A tryptophan lay near the middle of a long, largely hydrophobic site on the target, a DUF3310 domain-containing protein from Coriobacteriales. Against this site was set a 63-residue minibinder made of two helices and a connecting loop. The structures and the effect of each mutation were computed rather than measured.

Target sequence: MDQSVDKEIHEPSRVSHPIHYAGDGKVECMDALRSMMAPIKDNLSGTVAYWWGCAFKYLWRWYLKNGLEDLLKARQCLDYLIEDYTSKADHESRG

Starting binder sequence: SAERTARFLRELTDISQAMIRDAMALLESDEPTEDAKFEIDARYIGRMAQVIRRFGRELEEAQ

Predicted complex (target, then binder):
């Protein structure tokens, strides 16, 4: 029995969620981010984790979403991330 | 240690900046295809994951 005829019907909430086939083995951005960060999340400040998560999201979606705009946003998030950890390193190094 | 964390974050951000440069170049090319996007992902996201996992192992070994 072929259930492929029901695929269109099984995705009635497509407008409320990003386009994806999560049940079909596709890795969603949040799943990838969560998996990558799990071993280190307790050793990062909340601010570092926030900016990295934002940058990663934009790096994940740029091709399917806003293209250059997402890449520029990712670069801005990385700039904030770099500023954050560089500033903390200066405080710890200098006293 | 703070030094280990700073080095990790620098490695991660260096990879991410290189990814952004290659992605921007892809958008300027005549063929921003899904295959080209997968090549960028394979090159950079995999390296990010490796760096993150290495840092996680270093943290576990330091406990």

The binder's first helix ran from target Tyr85 past the central Trp52 to Trp62. Its loop turned near target Tyr63, and its second helix returned toward target Met36 and Ile40. Each variant was made from, and compared with, the best binder so far, called the baseline.

The first variant, Ser16→Ala + Met24→Ile, changed a first-helix serine resting on target Leu78 and a methionine touching target Leu68, Leu71 and Leu72. Predicted affinity increased, and the variant became the baseline. Ala16 added a contact with target Trp52, while Ile24 gave up the one with Leu72, and the binder lost some of its hold on target Tyr63. Alanine favors helices and may have suited these nonpolar surroundings better than serine, although neither mutation was tested alone.

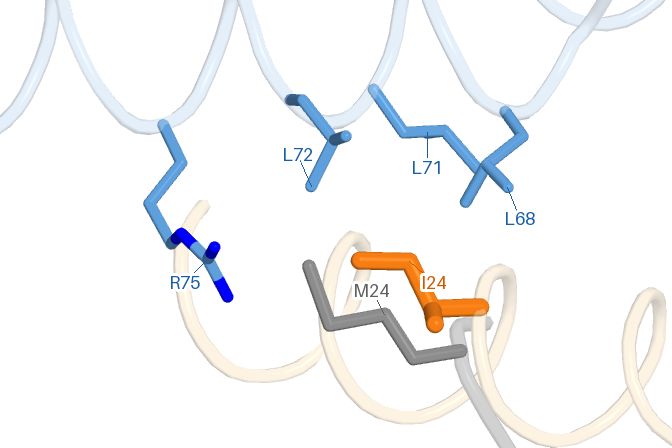
Met24→Ile, with the old side chain in gray, the new one in orange, and target Leu68, Leu71, Leu72 and Arg75 in blue. These views use one predicted model apiece and draw its polar contacts as dashes; the text counts only contacts that most of the models share.

Ala23→Ser + Thr33→Ser replaced an alanine lying against target Trp62 and Leu71, and a loop threonine with no steady partner. The pair was predicted to improve binding and was carried forward. Ser23 kept the same neighbors, and Ser33 grazed target Tyr63. The binder shifted, bringing its Arg10, Glu34 and Ile45 against target Tyr85, Tyr63 and Trp60, respectively, while its Leu59 left target Ile40. This repositioning may have mattered more than either serine's own contacts.

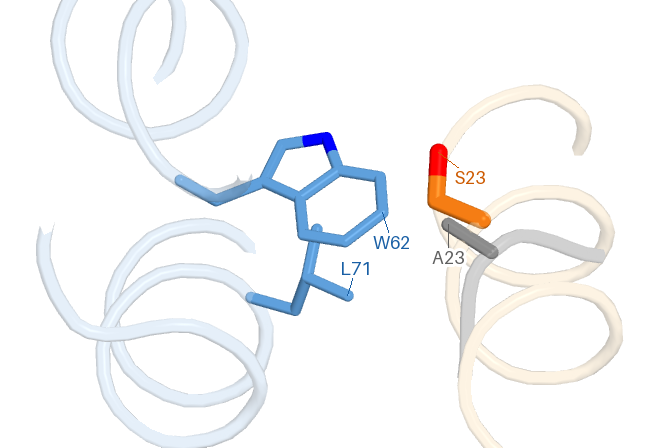
Ala23→Ser beside target Trp62 and Leu71.

In Glu34→Asp + Leu59→Phe, the mutations lay at opposite ends of the second helix. The glutamate had leaned on target Tyr63 and made a backbone hydrogen bond to it, and the leucine had touched target Asn43. By the model, this variant was far less likely to bind. Asp34 still engaged the tyrosine and Phe59 reached target Ile40, but binder Arg10, Ile45 and Met48 lost contacts, suggesting a disturbance well beyond the mutated sites.

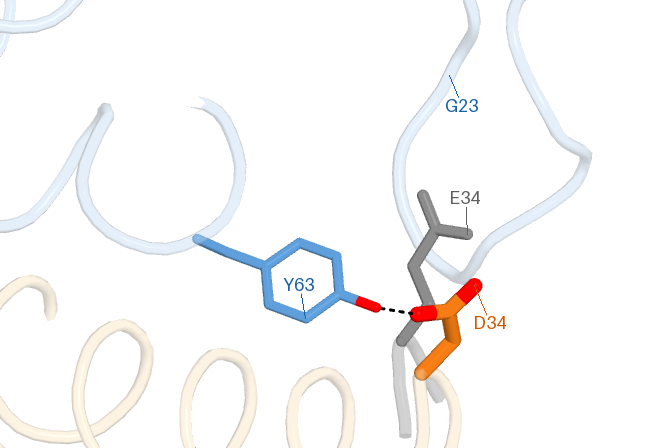
Glu34→Asp with target Gly23 and Tyr63.

Phe55→Asn exchanged a second-helix ring that covered target Ile40 for a small amide. Predicted affinity decreased sharply. Asn55 only brushed the isoleucine, and a new contact between binder Ile52 and target Pro39 did not compensate. A short polar side chain was probably a poor cover for this hydrophobic loop residue.

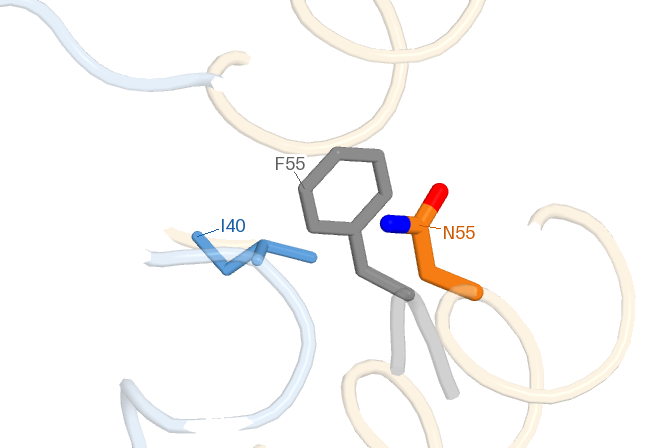
Phe55→Asn next to target Ile40.

Ala6→Phe + Ile52→Tyr enlarged an alanine at the fringe of target Tyr85 and an isoleucine seated on target Met36 and Ile40. The combination was predicted to be severely damaging. Phe6 met target Tyr85 and Ala89, and Tyr52 added target Met37 and Trp52, hydrogen bonding to the latter, while binder Met48 lost target Met36. The richer contacts did not explain the result, though crowding by the tyrosine was one possibility.

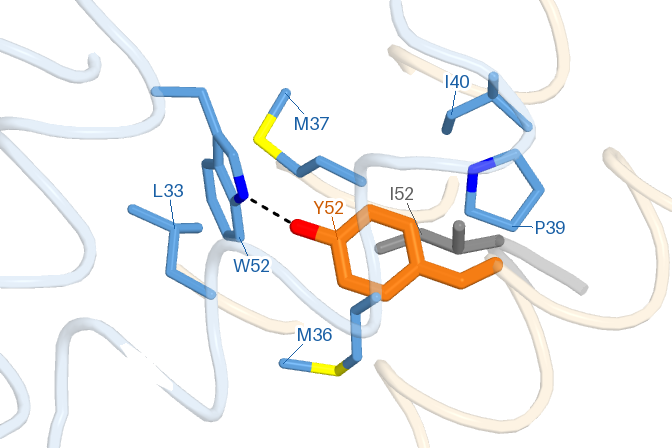
Ile52→Tyr among target Met36, Met37, Ile40 and Trp52.

Ser33→Phe + Gly56→Met altered two small residues, the serine skimming target Tyr63 and the glycine just reaching target Pro39 and Ile40. These mutations were expected to hurt binding badly. The binder could no longer be placed reliably, so new contacts could not be assigned. One or both positions may have lacked room for a large side chain.

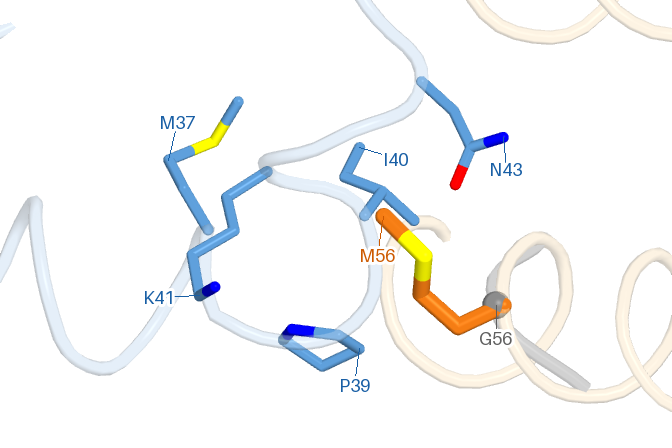
Gly56→Met, laid onto the baseline's pose, near target Pro39, Ile40 and Asn43.

Leu26→Val + Ile45→Leu involved a leucine in marginal contact with target Trp62 and an isoleucine resting on target Trp60. The pair was predicted to be tolerated, without gain, and the baseline stood. Val26 settled against Trp62, while Leu45 moved to target Phe56. These conservative exchanges apparently traded one nonpolar contact for another.

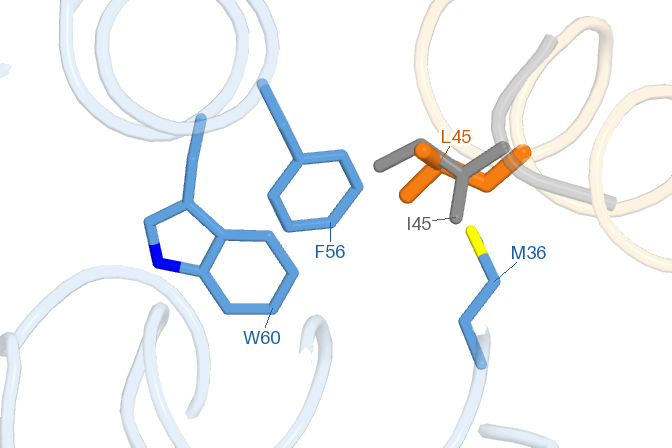
Ile45→Leu with target Met36, Phe56 and Trp60.

Leu9→Met + Lys37→Asn changed a leucine lying on target Val48 and Tyr85, and a lysine running along target Trp62 and Tyr63. Predicted affinity fell steeply, and no dependable bound arrangement emerged. Asparagine lacks the long aliphatic stem with which lysine can cover aromatic rings, which offered a plausible cause, but the more flexible methionine could also have contributed.

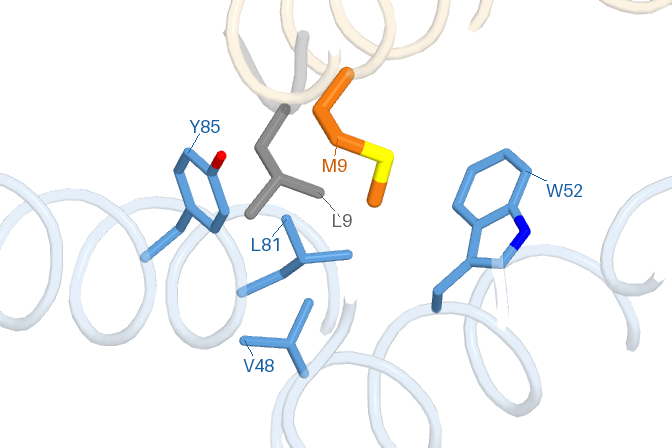
Leu9→Met with target Val48, Trp52, Leu81 and Tyr85.

In Leu27→Ile + Met48→Ser, the leucine had touched target Trp62 and Leu68, and the methionine had spanned target Met36 and Trp52. The variant was predicted to impair binding greatly, and its position on the target was uncertain. Serine probably left the central hydrophobic surface uncovered, although the different branching of isoleucine may also have fitted poorly.

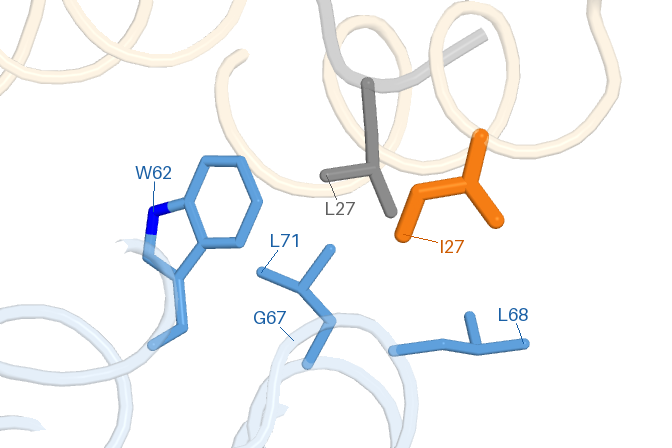
Leu27→Ile near target Trp62, Gly67, Leu68 and Leu71.

Leu9→Tyr + Ser33→Trp put aromatic rings in place of the leucine on target Val48 and Tyr85 and the serine beside target Tyr63. The model made binding much less likely. Tyr9 added target Leu44, and Trp33 lay against target Trp62 and Tyr63. However, binder Glu34 lost both its packing and its backbone hydrogen bond with Tyr63, and binder Arg10 left Tyr85. The bulky tryptophan may have displaced its neighbor from a useful interaction.

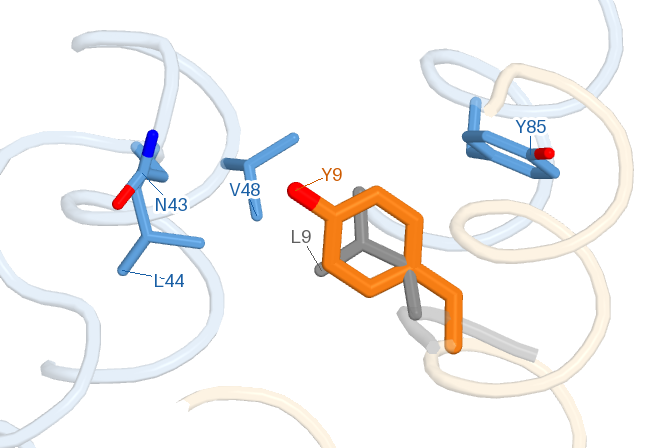
Leu9→Tyr with target Leu44, Val48 and Tyr85.

Leu26→Tyr changed only the first-helix leucine at the edge of target Trp62. It was predicted to be highly damaging. Tyr26 found no stable partner on the target, binder Glu34 lost its backbone hydrogen bond, and binder Arg10 and Met48 lost target Tyr85 and Met36. Since valine had been accepted here in a paired variant, the large polar ring was the likely difficulty, perhaps through a change in how the helices sat together.

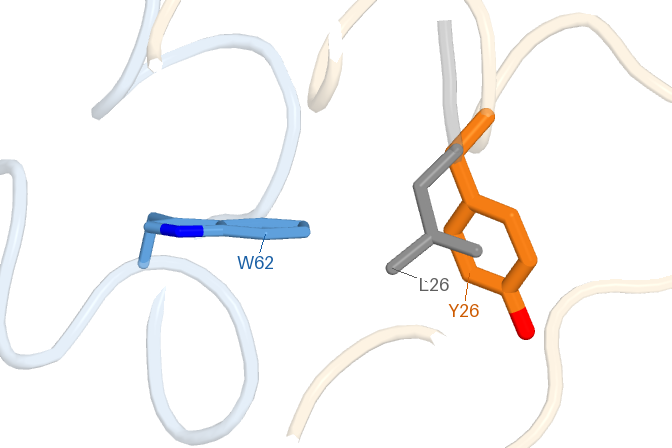
Leu26→Tyr beside target Trp62.

Ala16→Thr introduced a branched, hydroxyl-bearing side chain where alanine had touched target Trp52 and Leu78. Predicted affinity was essentially unchanged, and alanine was retained. Thr16 hydrogen bonded to the tryptophan and still touched the leucine. Any benefit may have been offset by the cost of burying a hydroxyl or by threonine's weaker preference for helices.

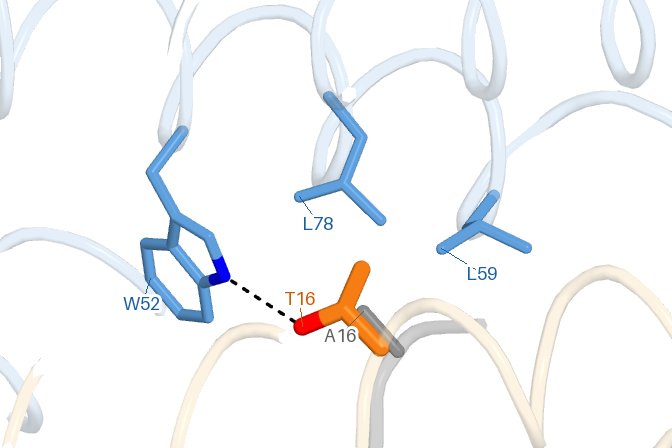
Ala16→Thr with target Trp52, Leu59 and Leu78.

Leu9→Phe was a single mutation of the leucine contacting target Val48 and Tyr85. It was expected neither to help nor to hurt, and was not adopted. Phe9 preserved those contacts and extended to target Leu44, as tyrosine had. A ring therefore seemed to fit here, so the loss predicted for Leu9→Tyr + Ser33→Trp more likely arose from the hydroxyl or the loop mutation.

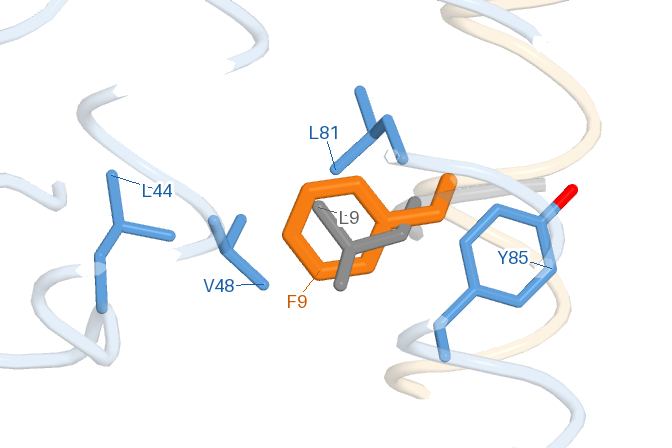
Leu9→Phe among target Leu44, Val48, Leu81 and Tyr85.

Phe8→Ile replaced the first-helix ring that rested on target Ile40. Predicted affinity decreased, though less steeply than with Phe55→Asn. Ile8 made no lasting contact with the target, suggesting that hydrophobic character was insufficient without the reach of phenylalanine.

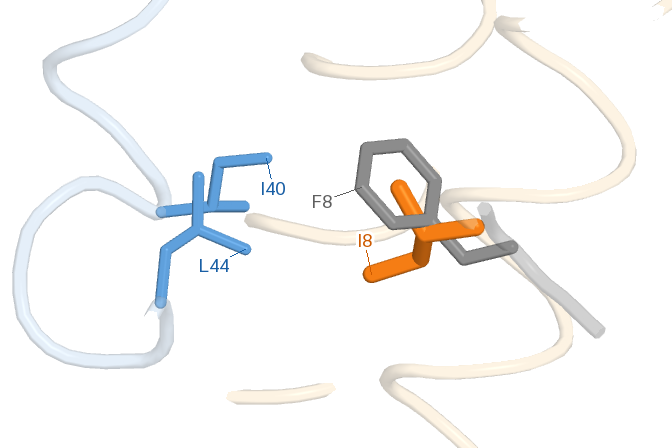
Phe8→Ile near target Ile40 and Leu44.

Ala6→Leu lengthened the alanine that scarcely reached target Tyr85. By the model, the variant was about as likely to bind as the baseline, which was kept. Leu6 made fuller contact with the tyrosine, but this probably added little because binder Leu9, Arg10 and Thr13 already engaged it.

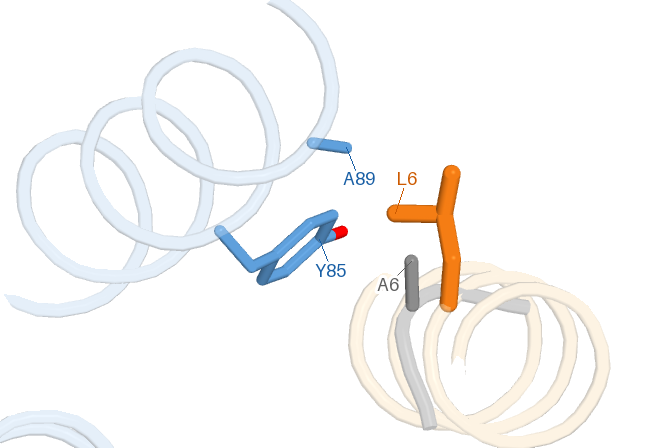
Ala6→Leu with target Tyr85 and Ala89.

Ile20→Arg + Lys37→His changed an isoleucine nestled among target Leu59, Ala74, Arg75 and Leu78, together with the lysine on target Trp62 and Tyr63. The pair was predicted to impair binding severely and yielded no trustworthy complex. Arginine would have brought a long, positively charged side chain into a mostly nonpolar pocket beside another arginine, although its effect could not be separated from that of histidine.

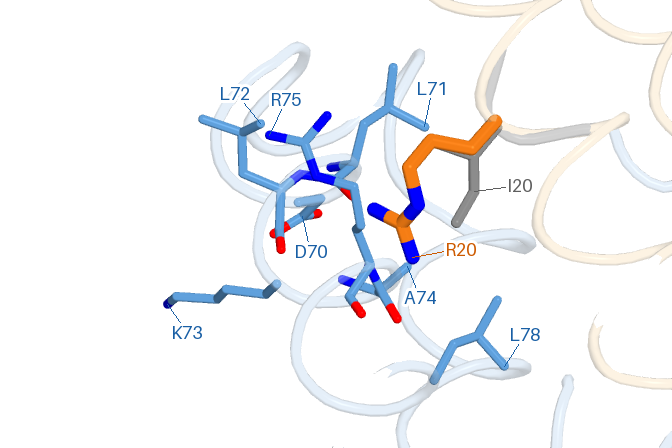
Ile20→Arg, superimposed on the baseline's pose, with target Leu71, Ala74, Arg75 and Leu78.

Ile20→Glu + Asp41→Val placed the opposite charge in the same pocket and replaced a second-helix aspartate that lightly touched target Leu59. Predicted affinity again dropped sharply, with the binder's placement unresolved. Glutamate might in principle have paired with target Arg75, but the results with both charges suggested that the pocket favored a hydrocarbon side chain. In each case, the accompanying mutation left this inference tentative.

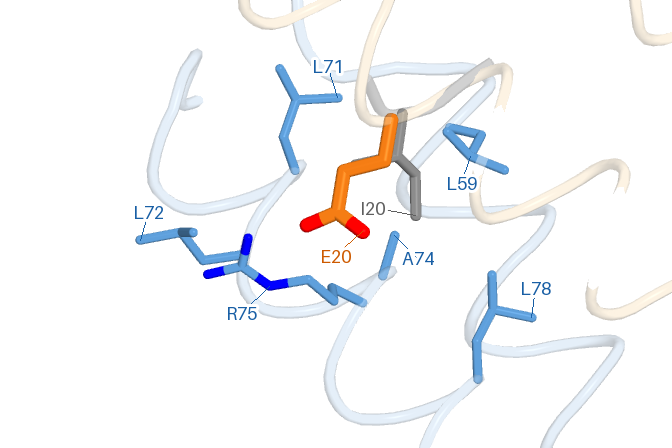
Ile20→Glu, laid onto the baseline's pose, with target Leu59, Ala74, Arg75 and Leu78.

Glu34→Leu removed the charge from the residue that lay on target Tyr63 and made a backbone hydrogen bond to it. The mutation was predicted to be advantageous and entered the baseline. Leu34 kept both interactions, and binder Ser33 gained its own backbone hydrogen bond to the tyrosine. A nonpolar side chain probably suited the ring better than glutamate did and may have helped the loop settle against it.

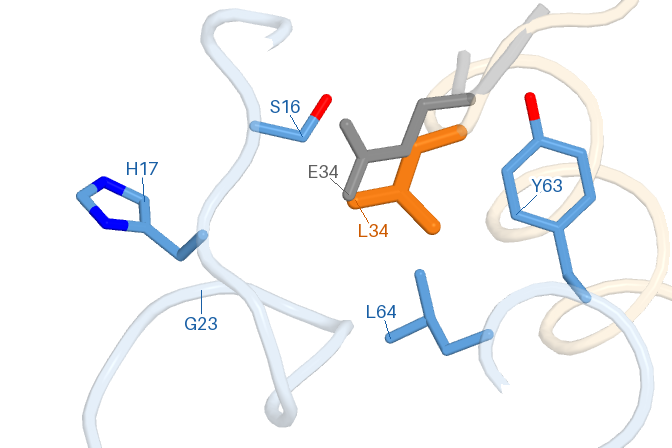
Glu34→Leu with target His17, Gly23, Tyr63 and Leu64.

Lys37→Tyr + Phe38→Arg altered adjacent second-helix residues. In the new baseline, the lysine lay along target Trp62 and Tyr63 and hydrogen bonded to the backbone of target Leu59 and Trp60, while the phenylalanine touched target His20. The pair was expected to hurt binding greatly. Tyr37 retained the aromatic contacts but not the hydrogen bonds, Arg38 merely grazed target Ile19 and His20, and binder Ser33 lost its bond to Tyr63. Lysine's combination of a nonpolar stem and an amino tip was probably hard to replace, though losing the phenylalanine may also have counted.

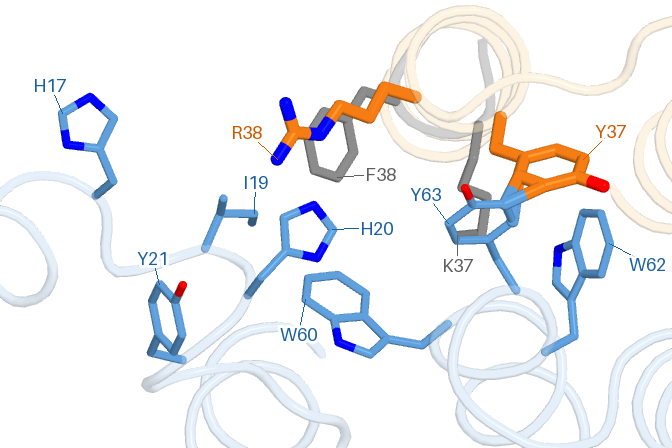
Lys37→Tyr + Phe38→Arg with target Ile19, His20, Trp60, Trp62 and Tyr63.

The best design overall carried Ser16→Ala + Ala23→Ser + Met24→Ile + Thr33→Ser + Glu34→Leu. By the model, it was far more likely to bind than the starting binder, and its interface was predicted with confidence.

Final binder sequence: SAERTARFLRELTDIAQAMIRDSIALLESDEPSLDAKFEIDARYIGRMAQVIRRFGRELEEAQ

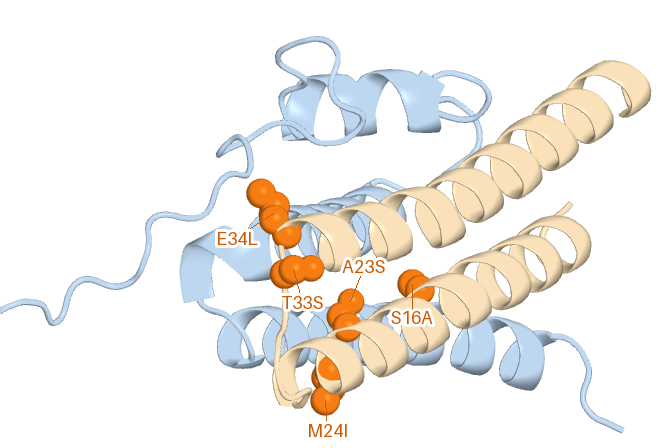
The final complex, with the target in pale blue, the binder in pale orange, and side chains that differ from the start as orange spheres.

Taken together, the predictions favored a continuous hydrophobic face with side chains sized to each part of the site. At the center, binder Leu12, Ala16 and Met48 covered target Trp52, and binder Ile20 filled the pocket beside target Leu59 and Ala74. Target Ile40 called for large nonpolar partners at binder positions 8 and 55, where single mutations supported phenylalanine. Target Tyr85 was met by a hydrogen bond from binder Thr13 and by leucine or phenylalanine at position 9. Around target Trp62 and Tyr63, the favored binder had small residues at 23 and 33, aliphatic ones at 26, 27 and 34, and lysine at 37.

The predictions argued directly against asparagine at binder position 55, isoleucine at 8 and tyrosine at 26. With less certainty, because the mutations came in pairs, they also argued against charge at 20, a small polar residue at 48, replacement of Lys37, and added bulk at 33, 52 or 56. Extra contacts alone did not raise predicted affinity, and larger side chains were best avoided wherever they came at the expense of existing packing or the hydrogen bonds around target Tyr63.